Designing a minibinder against a Cellulomonas fibronectin type III-like protein

The target is a fibronectin type III-like domain-containing protein from Cellulomonas.

Target sequence: MTTTHSPAAPGSEPGWTTWRYDDAYQVLAAEADAVRLEVDVTNTGPRRGTATVEVYLEAEPVDGLDRPERWLAGHTTVTAESGTRTAATVRLPRRTFEVWDASRRRWTTPPVRYRARIGRSVRELPLTVEVVPLGVPTARLGGAGTGRARR

Starting binder: MEKTIVERLKEDGAKNSEEIKEFAIEYLEEFIRVTKNKKEKKKLEKLLKEVKSFKPDMTDEEIDERILKVLNQ

The predicted pose of the binder on its target:
Amino acid sequence: MTTTHSPAAPGSEPGWTTWRYDDAYQVLAAEADAVRLEVDVTNTGPRRGTATVEVYLEAEPVDGLDRPERWLAGHTTVTAESGTRTAATVRLPRRTFEVWDASRRRWTTPPVRYRARIGRSVRELPLTVEVVPLGVPTARLGGAGTGRARR
Amino acid sequence: MEKTIVERLKEDGAKNSEEIKEFAIEYLEEFIRVTKNKKEKKKLEKLLKEVKSFKPDMTDEEIDERILKVLNQ
């Protein structure tokens, strides 16, 4: 097979190989300005290649908050030999969790649950992991926010 | 190199060393609840124990240093 234009084919990354997204978890690191995820991927195809790892966030809705149901929060690439597993580190900058809190006149992270959807593209996100955003996720924000998502 | 952990907690609303400790504990407890990774959970539990031992007279630099020491183990 020589065609390269099939958008849904397994291993849509360059290099004619296929990938499995095996696991993900949040790690605590000294870095204070981003959530860090480790994502394990395996090159299941016949040759060395590069995988794209995209992370989309989803959050519980907040009354009065105009926020997308899902948004791209971070991405990276990782290279692995055929048949090998490797880890990708993806940073989710603090700002991707923040909305404008008009009552406090500052950017804040709404105190709700967040989850990361992880995969090769918005159309294929096989991993789900709950994430804990940086900052205070609780009642210290005051009343319910009416802010807009920070973009 | 970047903002320190204490500087970040202050930006999050912590007004003094007691609130820095309180915010860190709340964050770590939530992180422990959420994580499914055993190695990460053990590191978090170790850090939580360390933070709970902080004294009111510790400086910002001492707090940052002790947190970083656990994170780098």

Nothing here has been measured: every structure and every effect on binding is a computer prediction.

How do D12→N, E19→R and E26→K together affect affinity? In the starting binder, our first incumbent, D12 forms a salt bridge with target R94 and hydrogen bonds to the G135 backbone. E19 and E26 only graze target R140 and T138.

Result: Predicted affinity falls sharply. N12 keeps the hydrogen bond but loses the salt bridge, R19 finds no steady partner, and K26 rests on target P137 and L141. Making the binder more positive near target arginines may be the cost.

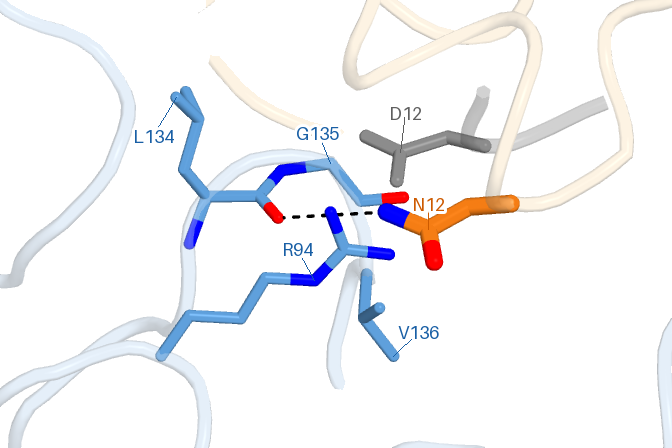
D12→N beside target R94, G135 and V136, with the old side chain gray, the new one orange and the target blue. Throughout, dashed lines are the polar contacts of just the one model drawn; a bond that most other predictions lack is treated as absent in the text.

Does the L44→W variant lose affinity? L44, in the binder's third helix, packs against target L28.

Result: Yes, it is predicted to. W44 still meets that leucine, but binder Y27 leaves target V132 and binder F31 leaves target V27. The large ring seems to unsettle neighboring packing.

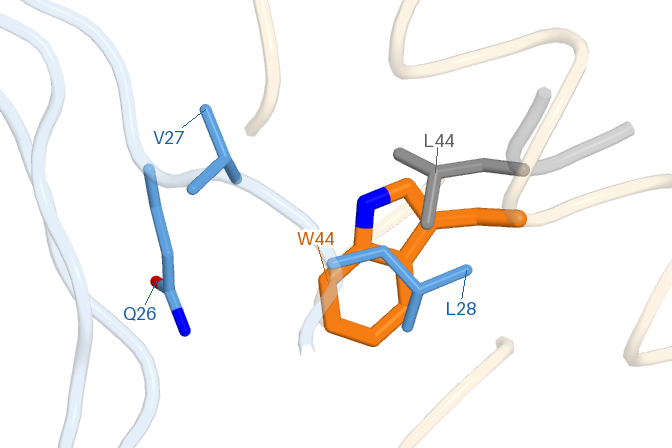
L44→W beside target Q26, V27 and L28.

Would Y27→Q, R33→Y and K43→V compromise the binder's hold? In its second helix, Y27 lies on target V132 and L134, and R33 pairs with target E130. K43 brushes target L28.

Result: Yes, the modelled hold is far weaker, and the binder cannot be placed reliably. Giving up both an aromatic contact and a salt bridge could explain it.

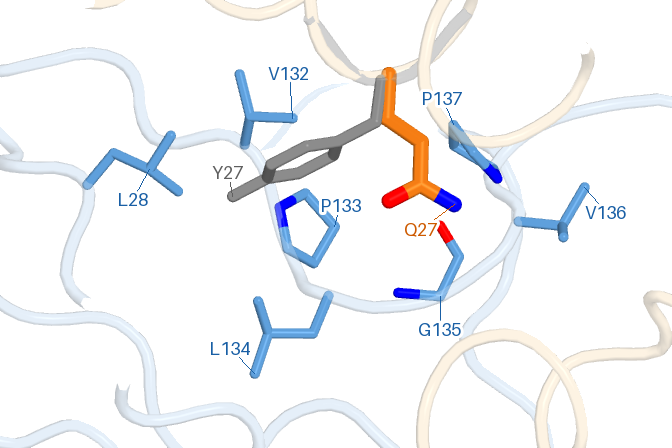
Y27→Q overlaid on the incumbent's pose, near target L28, V132 and L134.

What are E26→D, F31→S and N37→W likely to do to binding? Binder E26 skims target T138, F31 covers target Q26, V27 and L28, and N37, in a loop, leans on target Y25.

Result: Likely diminish it greatly, with no trustworthy pose. A small polar serine is probably a poor stand-in for F31, though the edits cannot be separated.

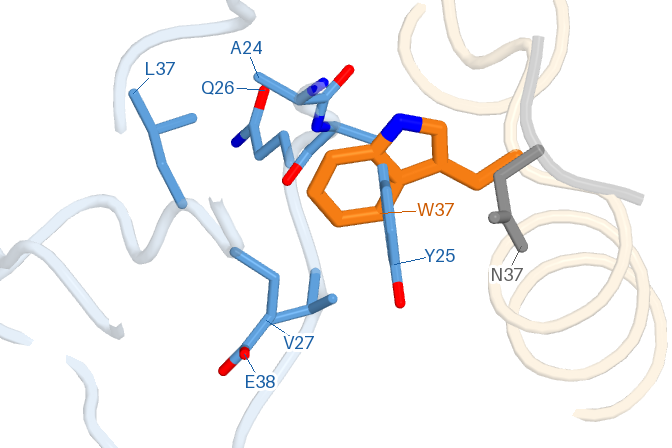
N37→W overlaid on the incumbent's pose, near target Y25, Q26 and V27.

How does Y27→V alone affect affinity? The binder's tyrosine spans target V132 and L134.

Result: Computed affinity decreases. The valine only brushes target L134 and G135, and binder D12 loses its hydrogen bond to G135. Being hydrophobic appears insufficient here without the ring's reach.

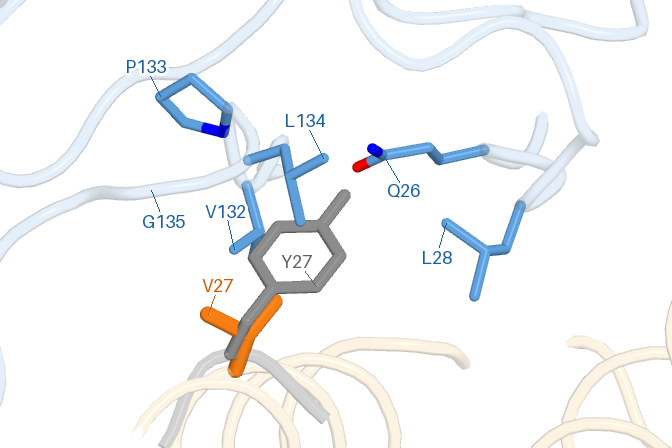
Y27→V beside target V132, L134 and G135.

Does the variant with D12→L, E19→F and F31→L lose affinity? Binder D12 engages target R94 and G135, E19 is at the fringe near R140, and F31 sits on target Q26 through L28.

Result: Yes, the predicted loss is large. No convincing pose emerges, so there are no contacts to show which edit is responsible.

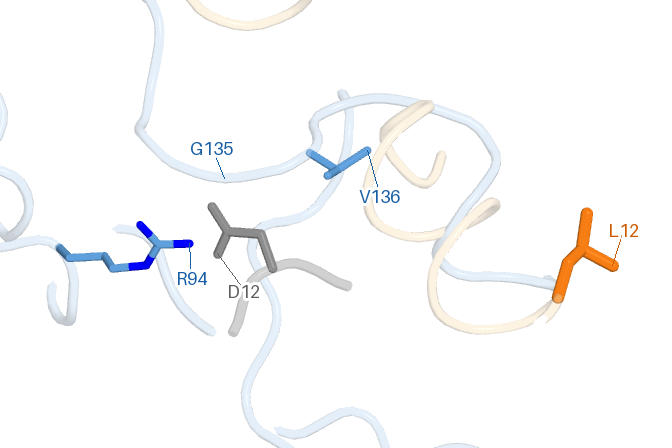
D12→L overlaid on the incumbent's pose, near target R94, G135 and V136.

Would E2→M compromise the hold? E2, at the binder's N-terminus, sits near the like charge of target E31.

Result: Unlikely; the modelled hold stays about the same, and the edit is not kept. M2 packs on target A30 and E31, and binder K3 pairs with target D33, while binder L71 leaves A30. These changes may cancel.

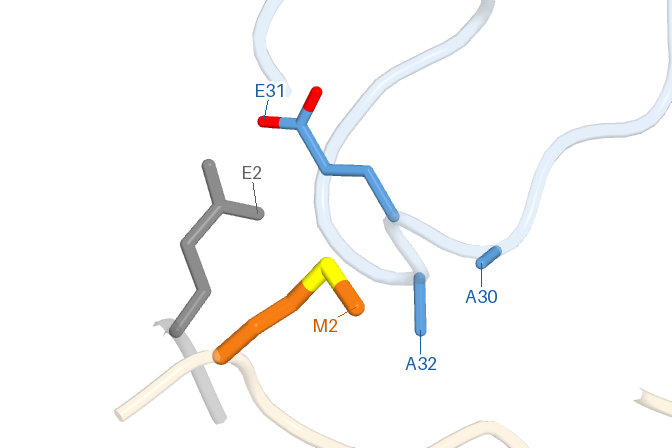
E2→M beside target A30, E31 and A32.

What are D12→V, F23→L and N37→D likely to do to binding? Binder D12 bonds to target R94 and G135, F23 lies against R140, and N37 against Y25.

Result: Likely weaken it severely. All the new residues still touch the target, with L23 also reaching L141, but V12 makes neither of the aspartate's polar bonds. That may contribute, as may putting D37 near target D23.

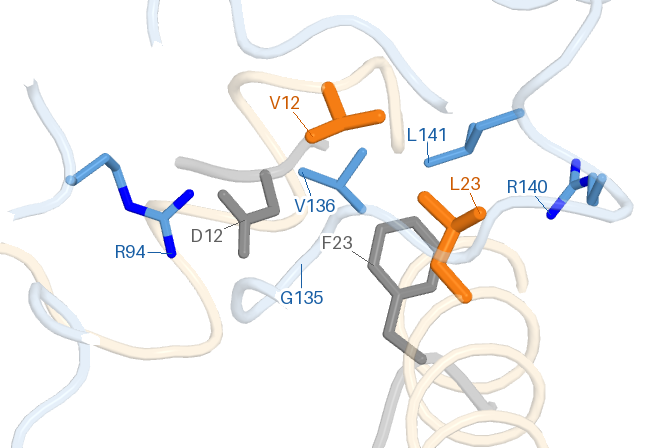
D12→V and F23→L beside target R94, G135, R140 and L141.

How do F31→L, V34→S and E40→M affect affinity? Binder F31 covers target Q26 through L28, and V34 touches E130 and V132. Binder E40 packs on target V27 and hydrogen bonds to the L28 backbone.

Result: Predicted affinity drops. L31 contacts target Q26 and V132, S34 keeps only E130, and M40 lies on Y25 and V27 without the hydrogen bond. Binder D12 also loses its bond to G135. Thinner packing and lost backbone bonds plausibly add up.

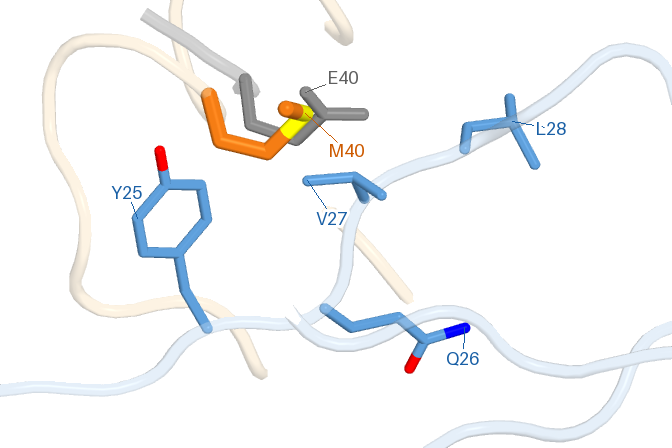
E40→M beside target Y25, V27 and L28.

Does the variant with E26→H, R33→K and K43→L lose affinity? Binder R33 forms a salt bridge with target E130, while E26 and K43 hardly reach target T138 and L28.

Result: Yes, heavily, in the prediction. The binder shifts, K33 and L43 have no stable contacts, H26 grazes target L141, and binder E30 leaves target V132. Lysine keeps the charge but may lack the reach and geometry of arginine.

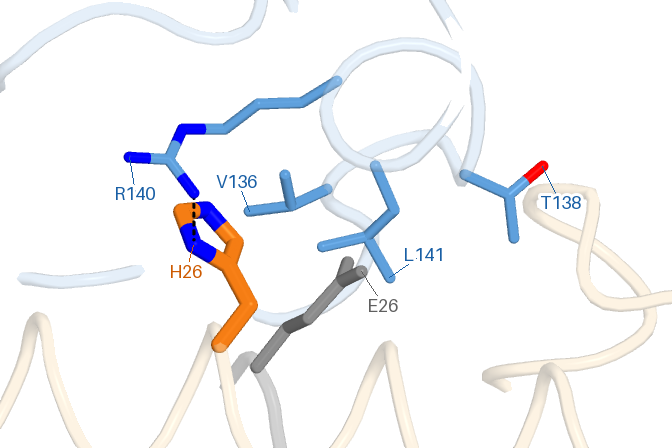
E26→H beside target T138, R140 and L141.

Would D12→W, V34→N and E40→F compromise the hold? These binder residues meet the target at R94 and G135, at E130 and V132, and at V27 and L28, respectively.

Result: Yes, the computed hold is much weaker, and the binder docks differently. W12 has no steady partner, N34 moves to target P111, and F40 to R113, E130 and V132. Changing such widely spaced contacts at once probably undermines the original pose.

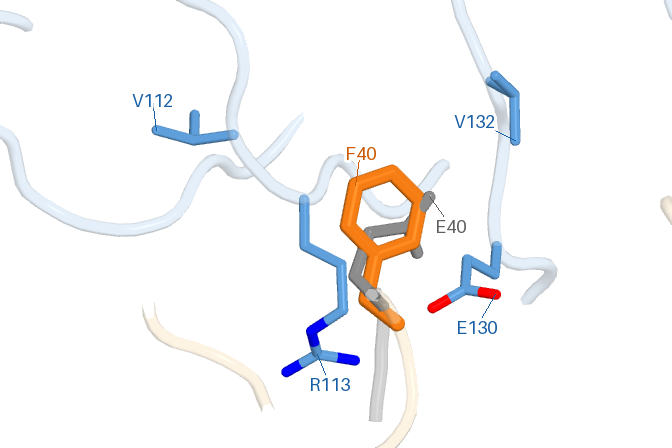
E40→F near target R113, E130 and V132, with the old binder overlaid on the new pose.

What is N37→R likely to do to binding? The binder's loop asparagine rests on target Y25.

Result: Likely diminish it. R37 still touches Y25, but it comes close to target R85 and the pose shifts, suggesting charge repulsion.

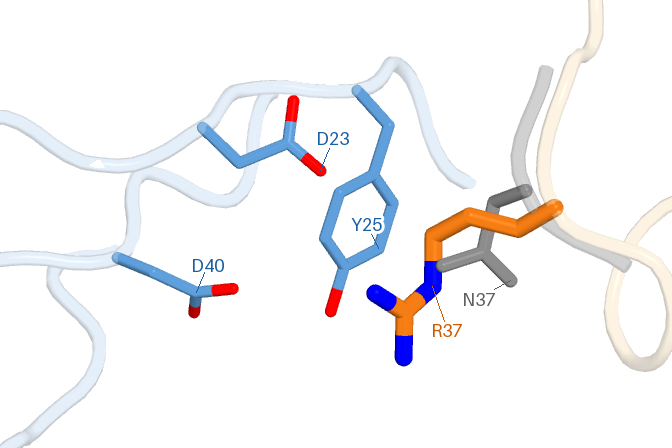
N37→R beside target D23, Y25 and D40.

How do L28→F, E40→M and L44→Y affect affinity? All three sit by the target's L28: the binder's own L28 grazes it, E40 bonds to its backbone, and L44 packs against it.

Result: No discernible effect is predicted, so the incumbent stays. F28 and Y44 pack on target L28, Y44 hydrogen bonds to the backbone there and at Q26, and M40 lies on Y25. Binder R8 and D12, however, lose their salt bridges to target D33 and R94, perhaps offsetting the gains.

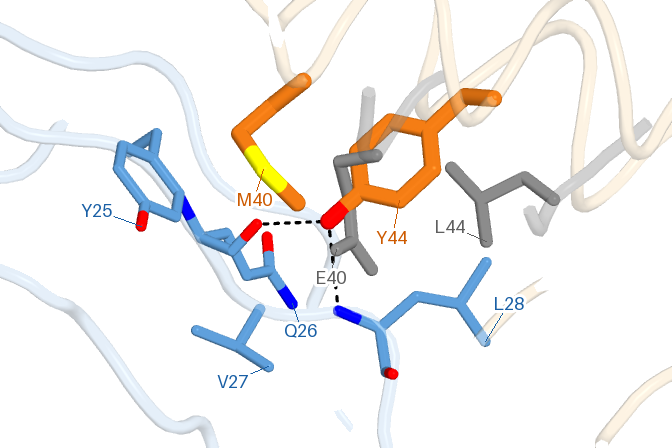
E40→M and L44→Y beside target Y25, Q26 and L28.

Does the variant with I5→M, D12→Y and F31→L lose affinity? In the binder's first helix, I5 just reaches target A30 and D12 bonds to R94 and G135. F31 covers target Q26 through L28.

Result: No, it gains predicted affinity and becomes the incumbent. M5 reaches target L28 and L134, and L31 packs on Q26, L28 and V132. Y12 lies along L134 to V136, bonding to the L134 backbone, while binder E11 takes over the R94 salt bridge. Fuller hydrophobic coverage may help, but no edit earns sole credit, and L31 has also appeared in losing variants.

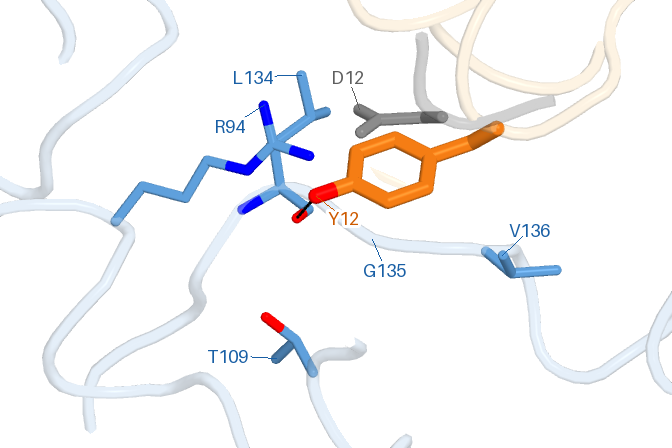
D12→Y beside target R94, L134, G135 and V136.

Would E40→Q compromise the hold? In the new incumbent, E40 packs on target Y25 and V27 and hydrogen bonds to the L28 backbone.

Result: Unlikely; the modelled hold tightens, and the edit is carried forward. Q40 keeps the packing and bonds to the target's Q26 backbone instead. Binder Y27 and N37 gain hydrogen bonds to target Q26 and D23, though Y12 lets go of L134. A neutral amide, able to both donate and accept hydrogen bonds, seems to suit this strand.

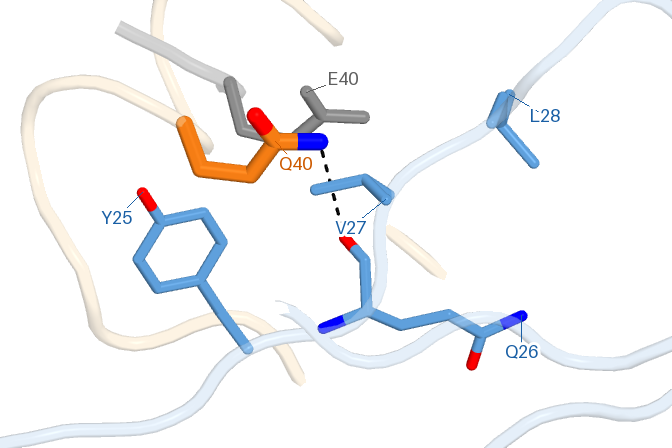
E40→Q beside target Y25, Q26, V27 and L28.

What are E2→H, Y12→D and E22→S likely to do to binding? Binder E2 touches the like-charged target E31, Y12 now rests on G135 and P137, and E22 has no steady contact.

Result: Likely enhance it, and this variant becomes the incumbent. H2 packs on target E31 without the charge conflict, the restored D12 hydrogen bonds to the G135 backbone, and S22 stays clear of the target. Relief of repulsion may contribute, though E2→M alone made no clear difference. The tyrosine at position 12 appears dispensable.

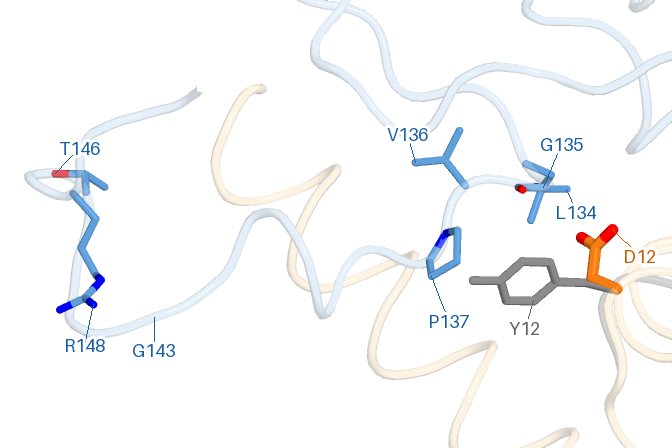
Y12→D beside target L134, G135, V136 and P137.

How does L47→W affect affinity? L47, in the binder's third helix, makes only glancing contact with target L28.

Result: Predicted affinity falls steeply. W47 does pack on that leucine, but binder R8 loses a hydrogen bond to the target's L134 backbone. The contacts hardly explain so large a drop; the ring may crowd the binder's own core.

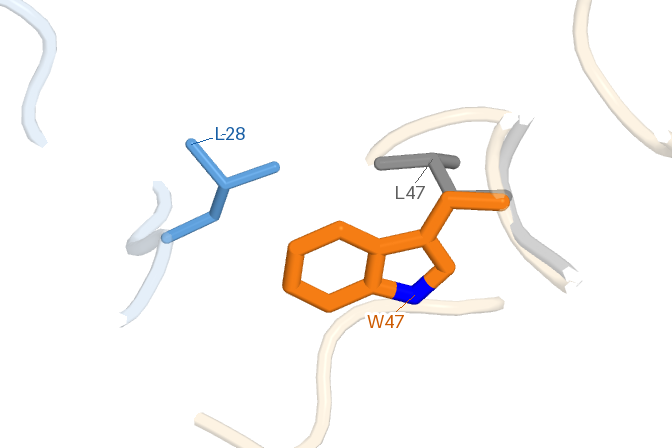
L47→W beside target L28, with the old binder overlaid on the new pose.

Does the variant with K3→R, T4→V and E11→M lose affinity? Binder K3 makes a backbone-to-backbone hydrogen bond with target A32 and packs on D33. T4 skims target A30 and A32, and E11 pairs with R94.

Result: Yes, a large loss is predicted. V4 packs on target A32, but R3 and M11 have no lasting contacts. Binder R8 loses its L134 bond, and Y27 and L31 leave target L28. Losing the polar contacts near the N-terminus may loosen the wider interface.

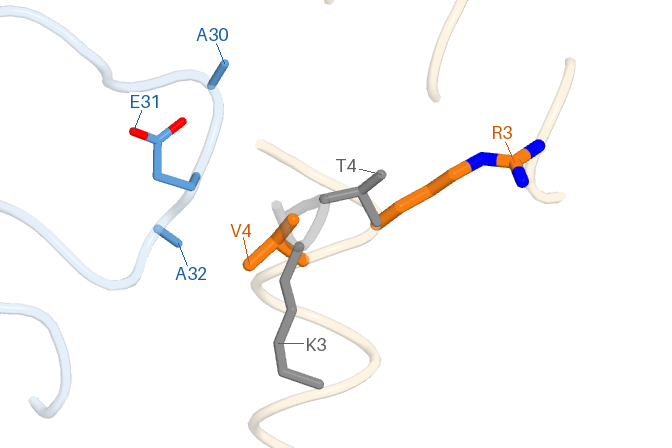
K3→R and T4→V near target A30, E31 and A32, with the old binder overlaid on the new pose.

The best design overall carries E2→H, I5→M, E22→S, F31→L and E40→Q, with position 12 back to aspartate. Its predicted binding is far better than the starting binder's, and its interface is modelled with confidence.

Final binder: MHKTMVERLKEDGAKNSEEIKSFAIEYLEELIRVTKNKKQKKKLEKLLKEVKSFKPDMTDEEIDERILKVLNQ

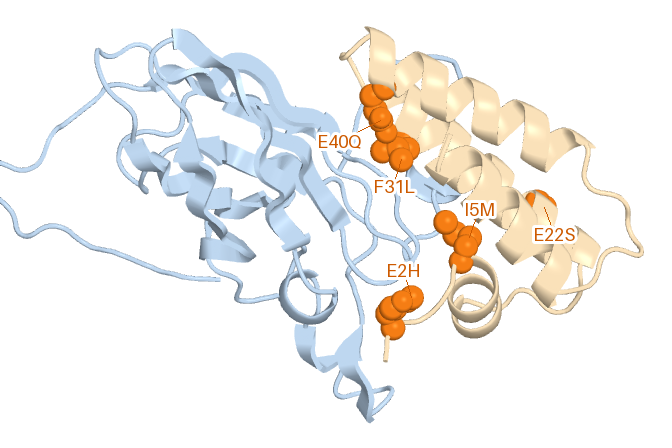
The final complex, with the target pale blue, the binder pale orange and side chains that differ from the start as orange spheres.

So what does this target want? The predictions favor hydrophobic coverage of its L28, V132 and L134: an aromatic ring at binder position 27, supported by medium-sized nonpolar side chains such as M5, L31 and L44. They also favor neutral amides at binder positions 37 and 40, hydrogen bonding to target D23 and the Q26 backbone.

Around that center, the favored design pairs binder R8 with target D33, R33 with E130, and E11 with R94, while binder K3 and D12 bond to the target backbone at A32 and G135. Apart from the Y27 and Q40 preferences and the leucines and asparagine tested singly, this picture rests largely on grouped edits and modelled contacts, so it is tentative.

The predictions argue against shrinking binder Y27, placing arginine at position 37 near target R85, and putting tryptophan at 44 or 47. Variants that remove the salt bridge to target E130 or leave R94 without an acidic partner also tend to fare poorly.